Designing a minibinder against a DUF3788 domain-containing protein

The target was a DUF3788 domain-containing protein from Erysipelotrichaceae, with this sequence: MDRQNRNECPTLEAFGRWINNPVFQTFCGELAKTYGCKESMRYSACSWEPGWNLKFIRAGKTLCTVYPRNGYFTVLAVIGKKEKERVERLLPNMTPRIQTLYTQTREGNGQRWLMVDIESRDAVYEDVMRLIHIRNTKKMKPESGKK

The starting design was a minibinder of 94 residues: SRRIRALENLLRRIRILMRMLRRFGLRELYARARRLYRRVQRRLREARAAAAAGAPPPEDDEDEEAFAEIMIDAGPGFPQEFNAEDEAEARRNQ

Predicted structure:
């Protein structure tokens, strides 16, 4: 796979072989099973992250984006205006790594983009899955009363 | 109306986005932003016409989501905030 060749879209299998980490296939399988989301290969011409990346899409909305690395992958978890309150409620129960990343990531145009490196199926991996769950879930009207 | 002001604000933000995308050489995203701009312009004209006719404004607009998707596709190295100079220039020109 040549990640920089915009004229040759990689298959999911080639993308996964390039990453060379079985956690990627686990991640893809869990998202497909849980949400039935679509996988979309996208070429980015952005000078900071040029090349092919993988979007997971449900109902016209990006759940997350995967940037391939050598031996690991980076998940861009989107925390938008509709997700912010729910994410902040769960933050105390997340790993210190995710808590630190959240506070260090600036909000821009109403969104935070957490860039989380995934090397193994650990507590950080599970926190990313929680963030994706919130991203997939429509914001509900506030429930009544003190909880 | 609130709908008309929201659409006007969104058009202003798309103009800034288009300028940034051009500055960064992101040609495909620029084309997407330009198509979104034209769509929002049409919806603004429709909203103004509906208001002038005393009709309820059109609803169910996904334009903010389309704006956000362009930002996501531009990637983490693309400016997530428009600086004050760009915002002020956009306000003065429109």
């Amino acid at each position: 796979m040549d990640r920089q060749n915009r004229n040759e879209c990689p298959t999911l299998e080639a993308f996964g072989r390039w990453i060379n980490n079985p956690v990627f296939q686990t991640f893809c399988g869990e998202l497909a099973k849980t949400y039935g989301c679509k996988e979309s290969m996208r070429y980015s011409a952005c000078s900071w992250e040029p090349g092919w990346n993988l979007k997971f899409i449900r109902a016209g909305k990006t759940l997350c984006t995967v940037y391939p690395r050598n031996g690991y992958f980076t998940v861009l978890a989107v925390i938008g205006k509709k997700e912010k309150e729910r994410v902040e409620r769960l933050l105390p129960n997340m790993t210190p790594r995710i808590q630190t990343l959240y506070t260090q990531t600036r909000e821009g145009n109403g969104q935070r983009w957490l860039m989380v490196d995934i090397e193994s199926r650990d507590a950080v991996y599970e926190d990313v899955m929680r963030l994706i769950h919130i991203r997939n879930t429509k914001k509900m009207k506030p429930e009544s009363g003190k909880k | 109306s609130r709908r008309i002001r929201a659409l006007e604000n969104l058009l202003r933000r798309i103009r800034i986005l288009m300028r940034m995308l051009r500055r960064f050489g992101l040609r495909e995203l620029y084309a997407r932003a330009r198509r979104l701009y034209r769509r929002v312009q049409r919806r603004l004209r429709e909203a103004r016409a509906a208001a002038a006719a005393g009709a309820p404004p059109p609803e169910d607009d996904e334009d903010e989501e389309a704006f956000a998707e362009i930002m996501i596709d531009a990637g983490p190295g693309f400016p997530q905030e428009f600086n004050a100079e760009d915002e002020a220039e956009a306000r003065r020109n429109q």

The site offered basic side chains, including Arg42, Lys55 and Arg106, and a hydrophobic strand surface around Val78 and Trp113. From the binder's third helix, Met71 and Ile72 lay on that surface, while Glu69 and Asp73 formed salt bridges nearby. Its fourth helix contributed Pro76, Gln80 and Glu81. All structures and binding outcomes here were computed predictions, and none was measured. Each trial began from the best design so far, the parent.

The first trial was Arg32Gln, and with it the modelled binder appeared to hold the target just as tightly. Arg32, in the binder's second helix, had sat close to the target's Arg42. Glutamine removed that pairing of like charges but found no lasting partner, and binder residues Phe24 and Pro76 lost some packing. The starting design remained the parent.

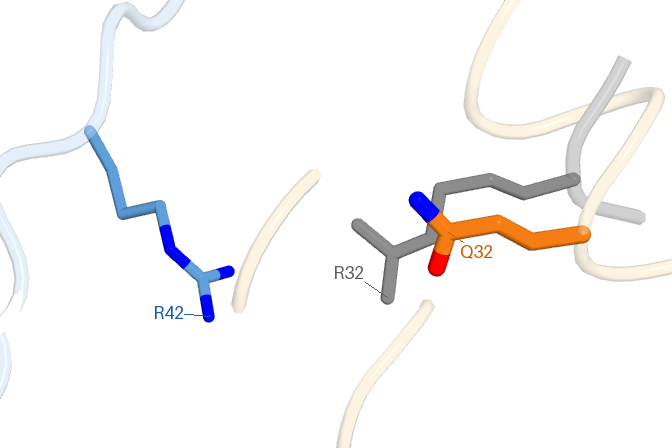
Arg32Gln beside target Arg42, with the old side chain in gray, the new one in orange and the target in blue. Only one of the repeated predictions is pictured each time, with dashes for its possible hydrogen bonds; the text counts only contacts that most of the models share.

Next came Asp73Trp, which appeared detrimental to predicted binding. The aspartate had bridged to the target's Arg42 and Lys55, whereas the variant could not be placed reliably. A bulky aromatic ring probably suited this charged spot poorly, and it was dropped.

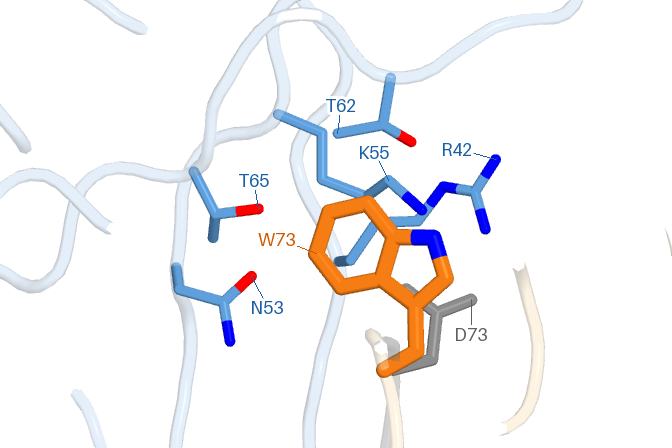
Asp73Trp laid onto the parent's pose, near target Arg42, Asn53 and Lys55.

The third trial paired Asp73Gln with Glu81His, and in silico affinity was essentially unaltered. Gln73 rested against target Lys55 without either salt bridge, and His81 gave up the bridge to target Arg106. Other bridges went too, but new contacts, including a backbone hydrogen bond from binder Ile72 to target Lys55, may have compensated. The parent stayed. Neither acid seemed indispensable, so tryptophan's trouble at position 73 was probably more than lost charge.

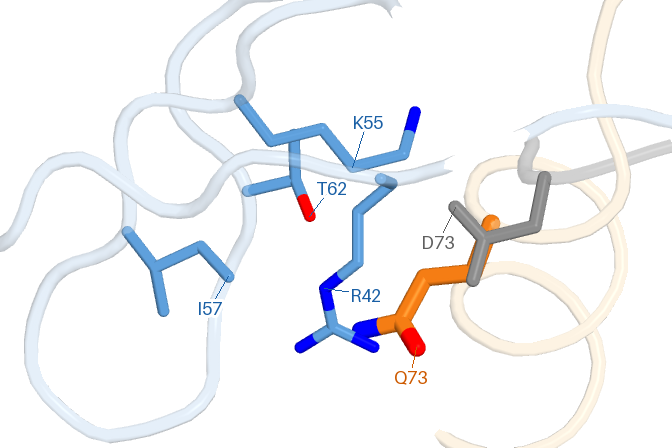
Asp73Gln with target Arg42, Lys55, Ile57 and Thr62.

Together, Phe24Ala, Ile72Glu and Glu81Gln seemed to hurt predicted binding. No dependable pose emerged, and the set was discarded. Ile72 had nestled against the target's Val78 and Trp113, where burying a charge would likely be costly. But the side chains that met target Trp48 and Arg106 changed too, so the blame could not be assigned.

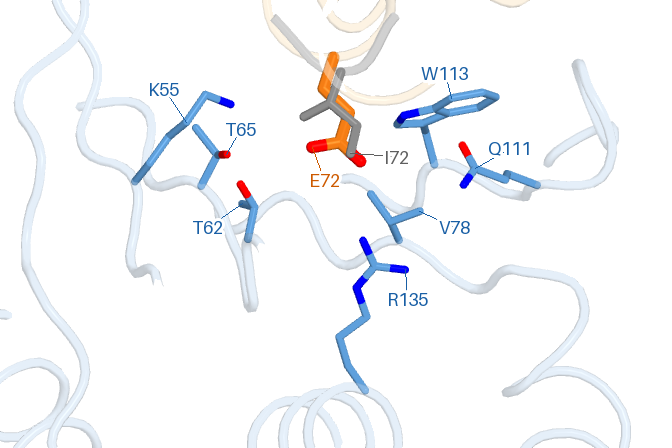
Ile72Glu among target residues including Lys55, Val78 and Trp113.

The Glu69Thr and Glu81Asn variant, modelled with the target, was seemingly a weaker binder. It had no trustworthy placement and was set aside. Glu69 had formed a salt bridge with target Lys55 and hydrogen bonds with target Thr62, which a short, neutral threonine could hardly reproduce. Since position 81 had already accepted histidine, position 69 was the likelier cause, though it was not tested alone.

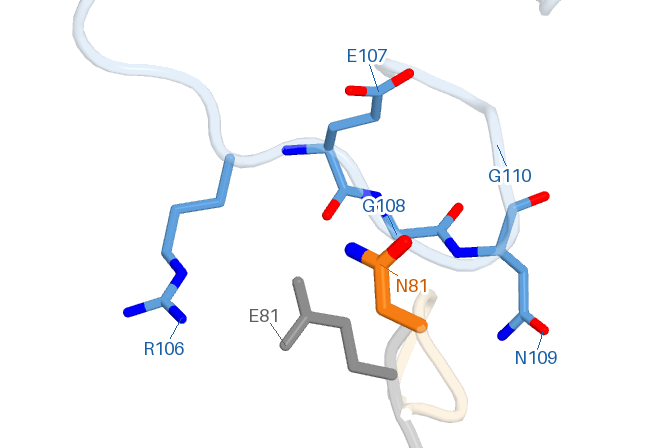
Glu81Asn laid onto the parent's pose, beside the target stretch from Arg106 to Gly110.

Within the binder, Ala68Arg, Ile72Met and Gln80Ala decreased the computed affinity. Arginine brought positive charge toward a basic site, methionine reshaped a hydrophobic contact, and alanine removed a side chain that had lain against the target's Gly108 and Trp113. With the pose uncertain, any of these could have mattered, and none was kept.

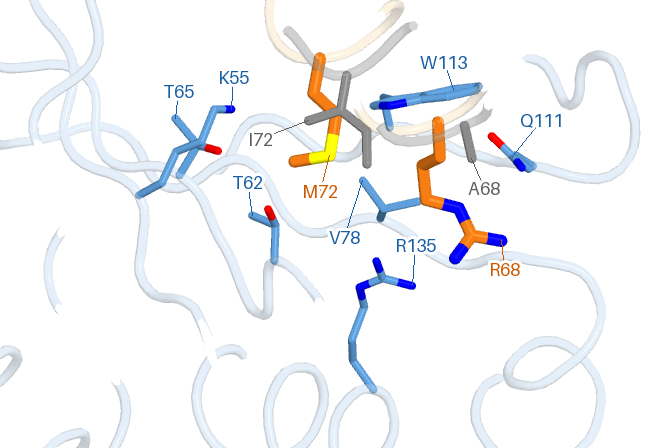
Ile72Met and Ala68Arg near target Val78, Gln111, Trp113 and Arg135.

With Met71Trp, Gly77Val and Glu81Thr, the modelled binder appeared to bind less tightly. Met71 had leaned on target Trp113, Gly77 had grazed target Trp48, and Glu81 had paired with target Arg106. The larger residues at 71 and 77 may have crowded the interface, but there was no reliable structure to confirm that. The parent was retained.

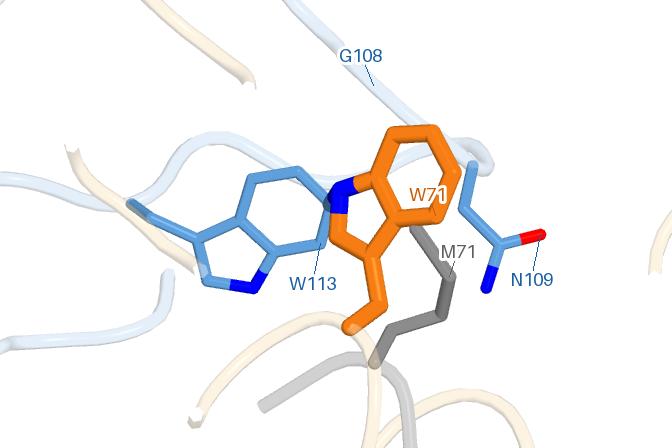
Met71Trp with target Gly108, Asn109 and Trp113.

Phe24Tyr, in the first helix, appeared inconsequential for predicted binding. The phenylalanine had touched target Trp48. The more polar tyrosine held no persistent contact, and binder Pro76 met that tryptophan instead. This suggested that the original ring contact was dispensable, and the mutation was not adopted.

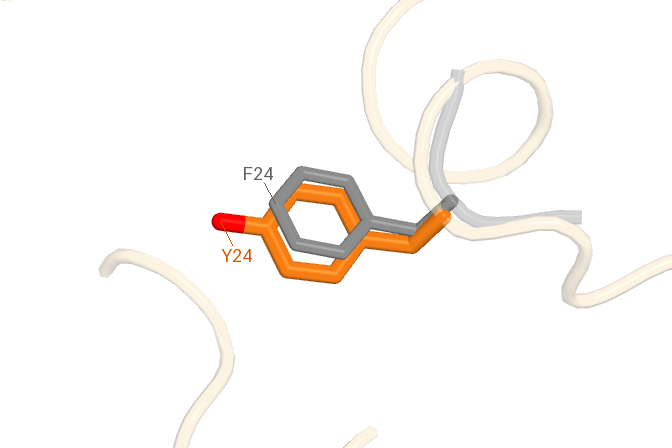
Phe24Tyr, with the old binder laid onto the new pose and no target residue near enough to draw.

In silico, Leu26Phe left affinity about where it was. This binder loop residue exchanged packing on target Ala45 for packing on neighbouring Cys46, while binder Glu65 reached target Lys61. One small hydrophobic contact had apparently replaced another, and the parent stood.

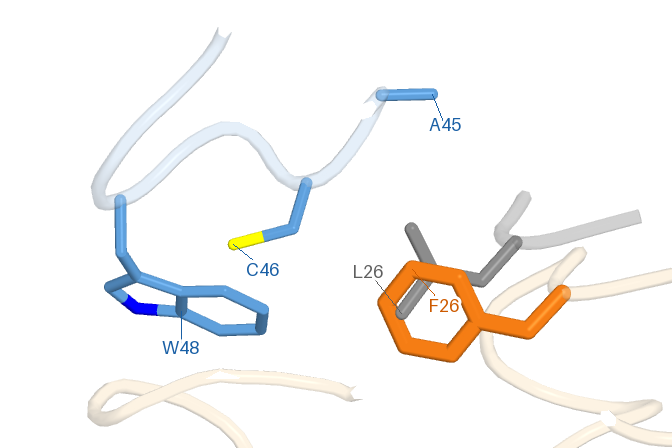
Leu26Phe beside target Ala45, Cys46 and Trp48.

At the same position, Leu26Ile seemed to do nothing to predicted binding. Isoleucine lost touch with target Ala45, and binder Phe24 came away from target Trp48. Leucine stayed, but losing both contacts at no clear cost implied that this edge of the interface carried little weight.

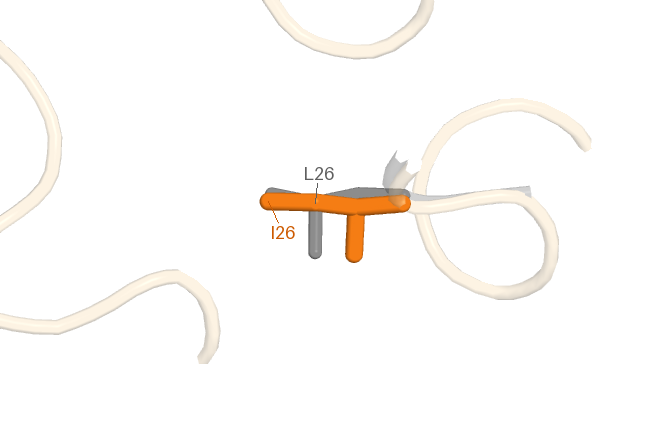
Leu26Ile, with the old binder laid onto the new pose and no target residue within drawing range.

The Glu28Arg and Pro79Tyr variant, modelled in complex, was seemingly a far stronger binder. Arg28 lost the glutamate's salt bridge to target Arg6 and found no replacement. In the fourth helix, however, where proline had made no lasting contact, Tyr79 packed against target Trp113 and hydrogen bonded to the backbone of target Gly108 and Gln111. Tyrosine suits such a place, offering a ring to the tryptophan and a hydroxyl to exposed loop backbone.

Binder Arg13 also gained a hydrogen bond to target Asn109, and binder Glu69 a salt bridge to target Arg135, although binder Gln80 lost a backbone hydrogen bond. The tyrosine looked the likelier source of the gain, but was not isolated. Both mutations entered the new parent.

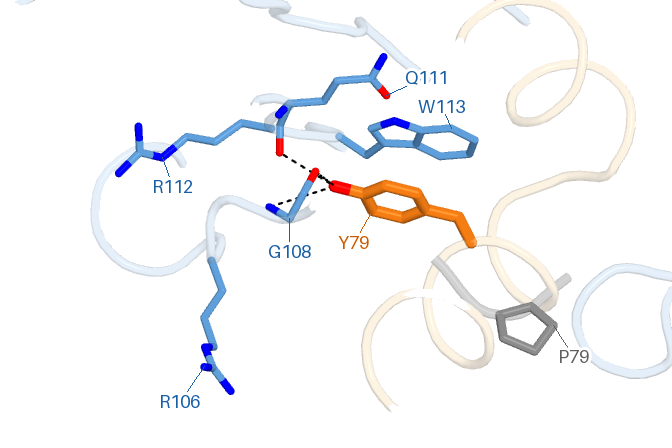
Pro79Tyr, with the old binder laid onto the new pose, near target Gly108, Gln111 and Trp113.

Glu69Ala, Tyr79Ile and Phe82Leu then sharply decreased the computed affinity. The variant had no convincing pose and was rejected. Alanine could not keep Glu69's polar links to target Thr62 and Arg135, isoleucine lacked tyrosine's ring and hydroxyl, and leucine replaced a ring resting on target Asn109. Several supports had probably gone at once.

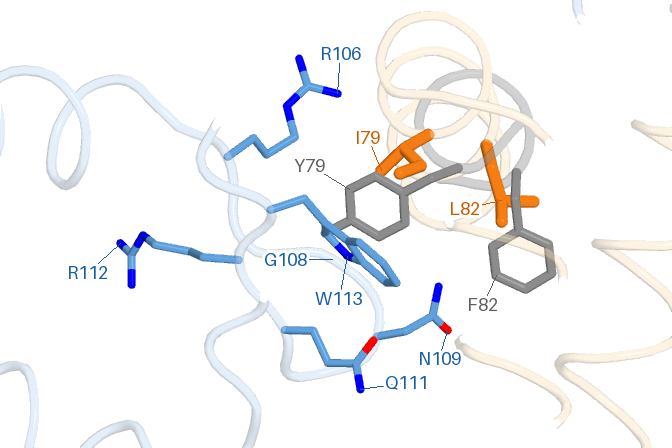
Tyr79Ile and Phe82Leu with target Gly108, Asn109, Gln111 and Trp113.

With Ala68Ile, Ala74Val and Asn83Val, the modelled binder appeared to bind more tightly. Both alanines, in the third helix, had only brushed the target. Now Ile68 packed against target Gln111, and Val74 made a backbone hydrogen bond to target Ser44. Val83 lay on target Gly108, as the asparagine had. The branched, nonpolar side chains may have given a closer fit, although their shares could not be separated. All three were carried forward.

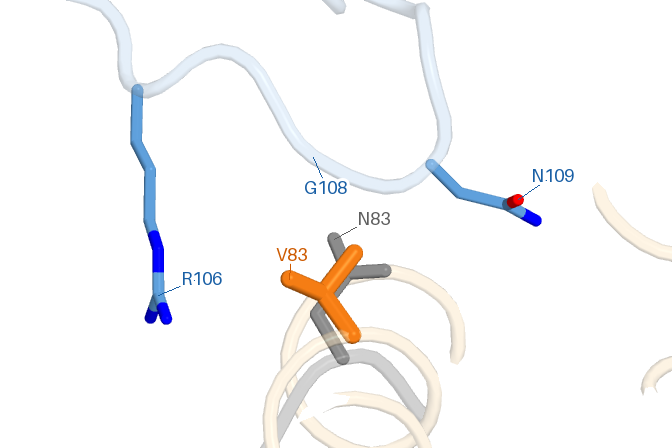
Asn83Val beside target Arg106, Gly108 and Asn109.

Ile72Leu appeared to make little difference to predicted binding. Leucine kept the backbone hydrogen bond to target Lys55 and the packing on target Thr62, Val78 and Trp113. The patch seemed to accept either branching pattern in a hydrophobic residue of this size, and the parent kept isoleucine.

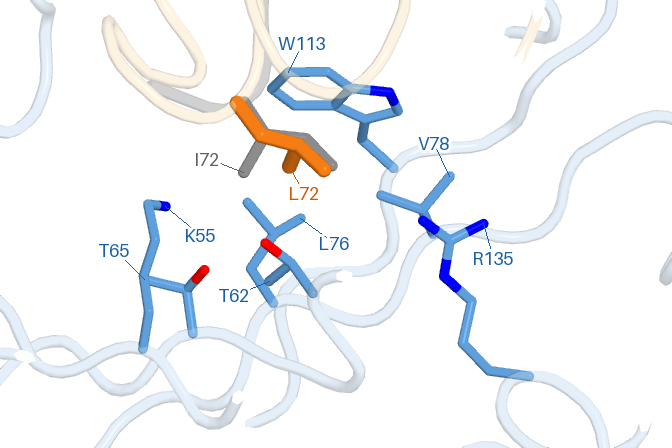
Ile72Leu among target residues including Lys55, Thr62, Val78 and Trp113.

In silico, Asp61Trp with Asp73Tyr lowered affinity greatly. Asp61, in a binder loop, had formed a salt bridge with target Lys82, and Asp73 another with target Arg42. With aromatic rings replacing both acids, the binder could not be positioned with confidence, and the pair was dropped. This echoed Asp73Trp, though position 61 may also have contributed.

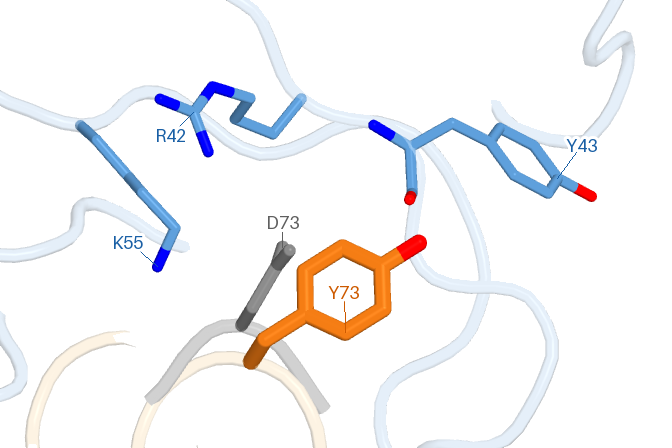
Asp73Tyr laid onto the parent's pose, near target Arg42, Tyr43 and Lys55.

The Gln80Arg change seemed to help predicted binding. By this stage the glutamine, in the fourth helix, no longer held a stable contact with the target, and the arginine made none either. The contacts did not explain the gain, but the mutation was kept.

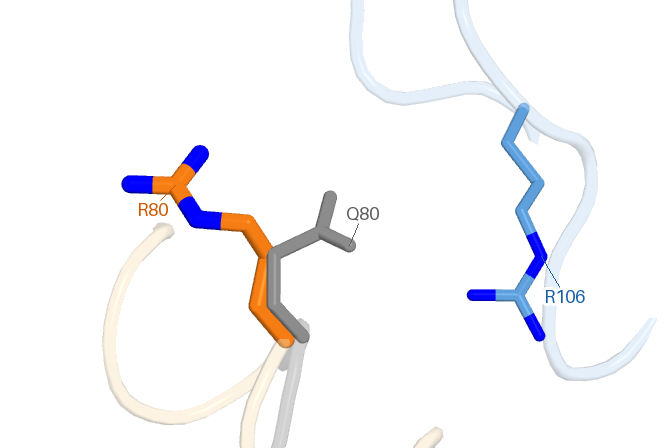
Gln80Arg with target Arg106.

That variant was the best design overall, predicted to bind far better than the start, with a confidently modelled interface. It carried Glu28Arg, Ala68Ile, Ala74Val, Pro79Tyr, Gln80Arg and Asn83Val, giving this sequence: SRRIRALENLLRRIRILMRMLRRFGLRRLYARARRLYRRVQRRLREARAAAAAGAPPPEDDEDEEAFIEIMIDVGPGFYREFVAEDEAEARRNQ

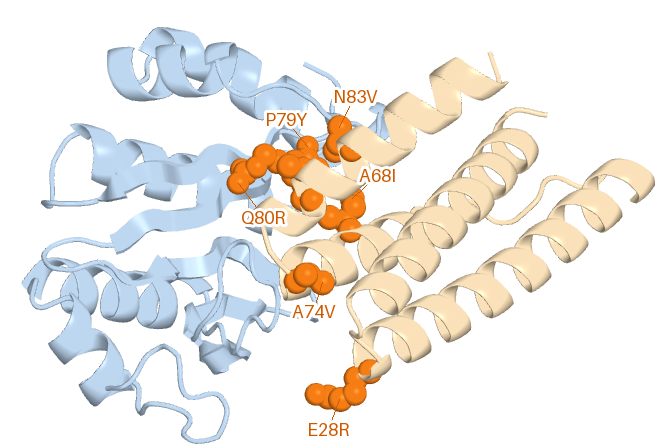
The whole final complex, with the target in pale blue, the binder in pale orange and side chains that differ from the start as orange spheres.

So what did this target want? The predictions favored an interface carried by the binder's third and fourth helices, with Met71, Ile72, Pro76 and Tyr79 gathered on target Trp113. Position 72 took isoleucine or leucine, and tyrosine at 79 supplied both aromatic packing and hydrogen bonds. Branched hydrophobic residues at 68, 74 and 83 were favored as a group, and arginine at 80 for no visible reason. Around this core, binder acids met the target's basic residues, notably Glu69 with target Arg135 and Asp73 with target Arg42, although glutamine was tolerated at 73 in one combination.

The predictions argued against large aromatics at 73, and against combinations that shortened Glu69, put a charge at 72, added bulk at 71 and 77, or removed Tyr79. The substitutions tried at binder positions 24, 26 and 32 offered no clear predicted gain.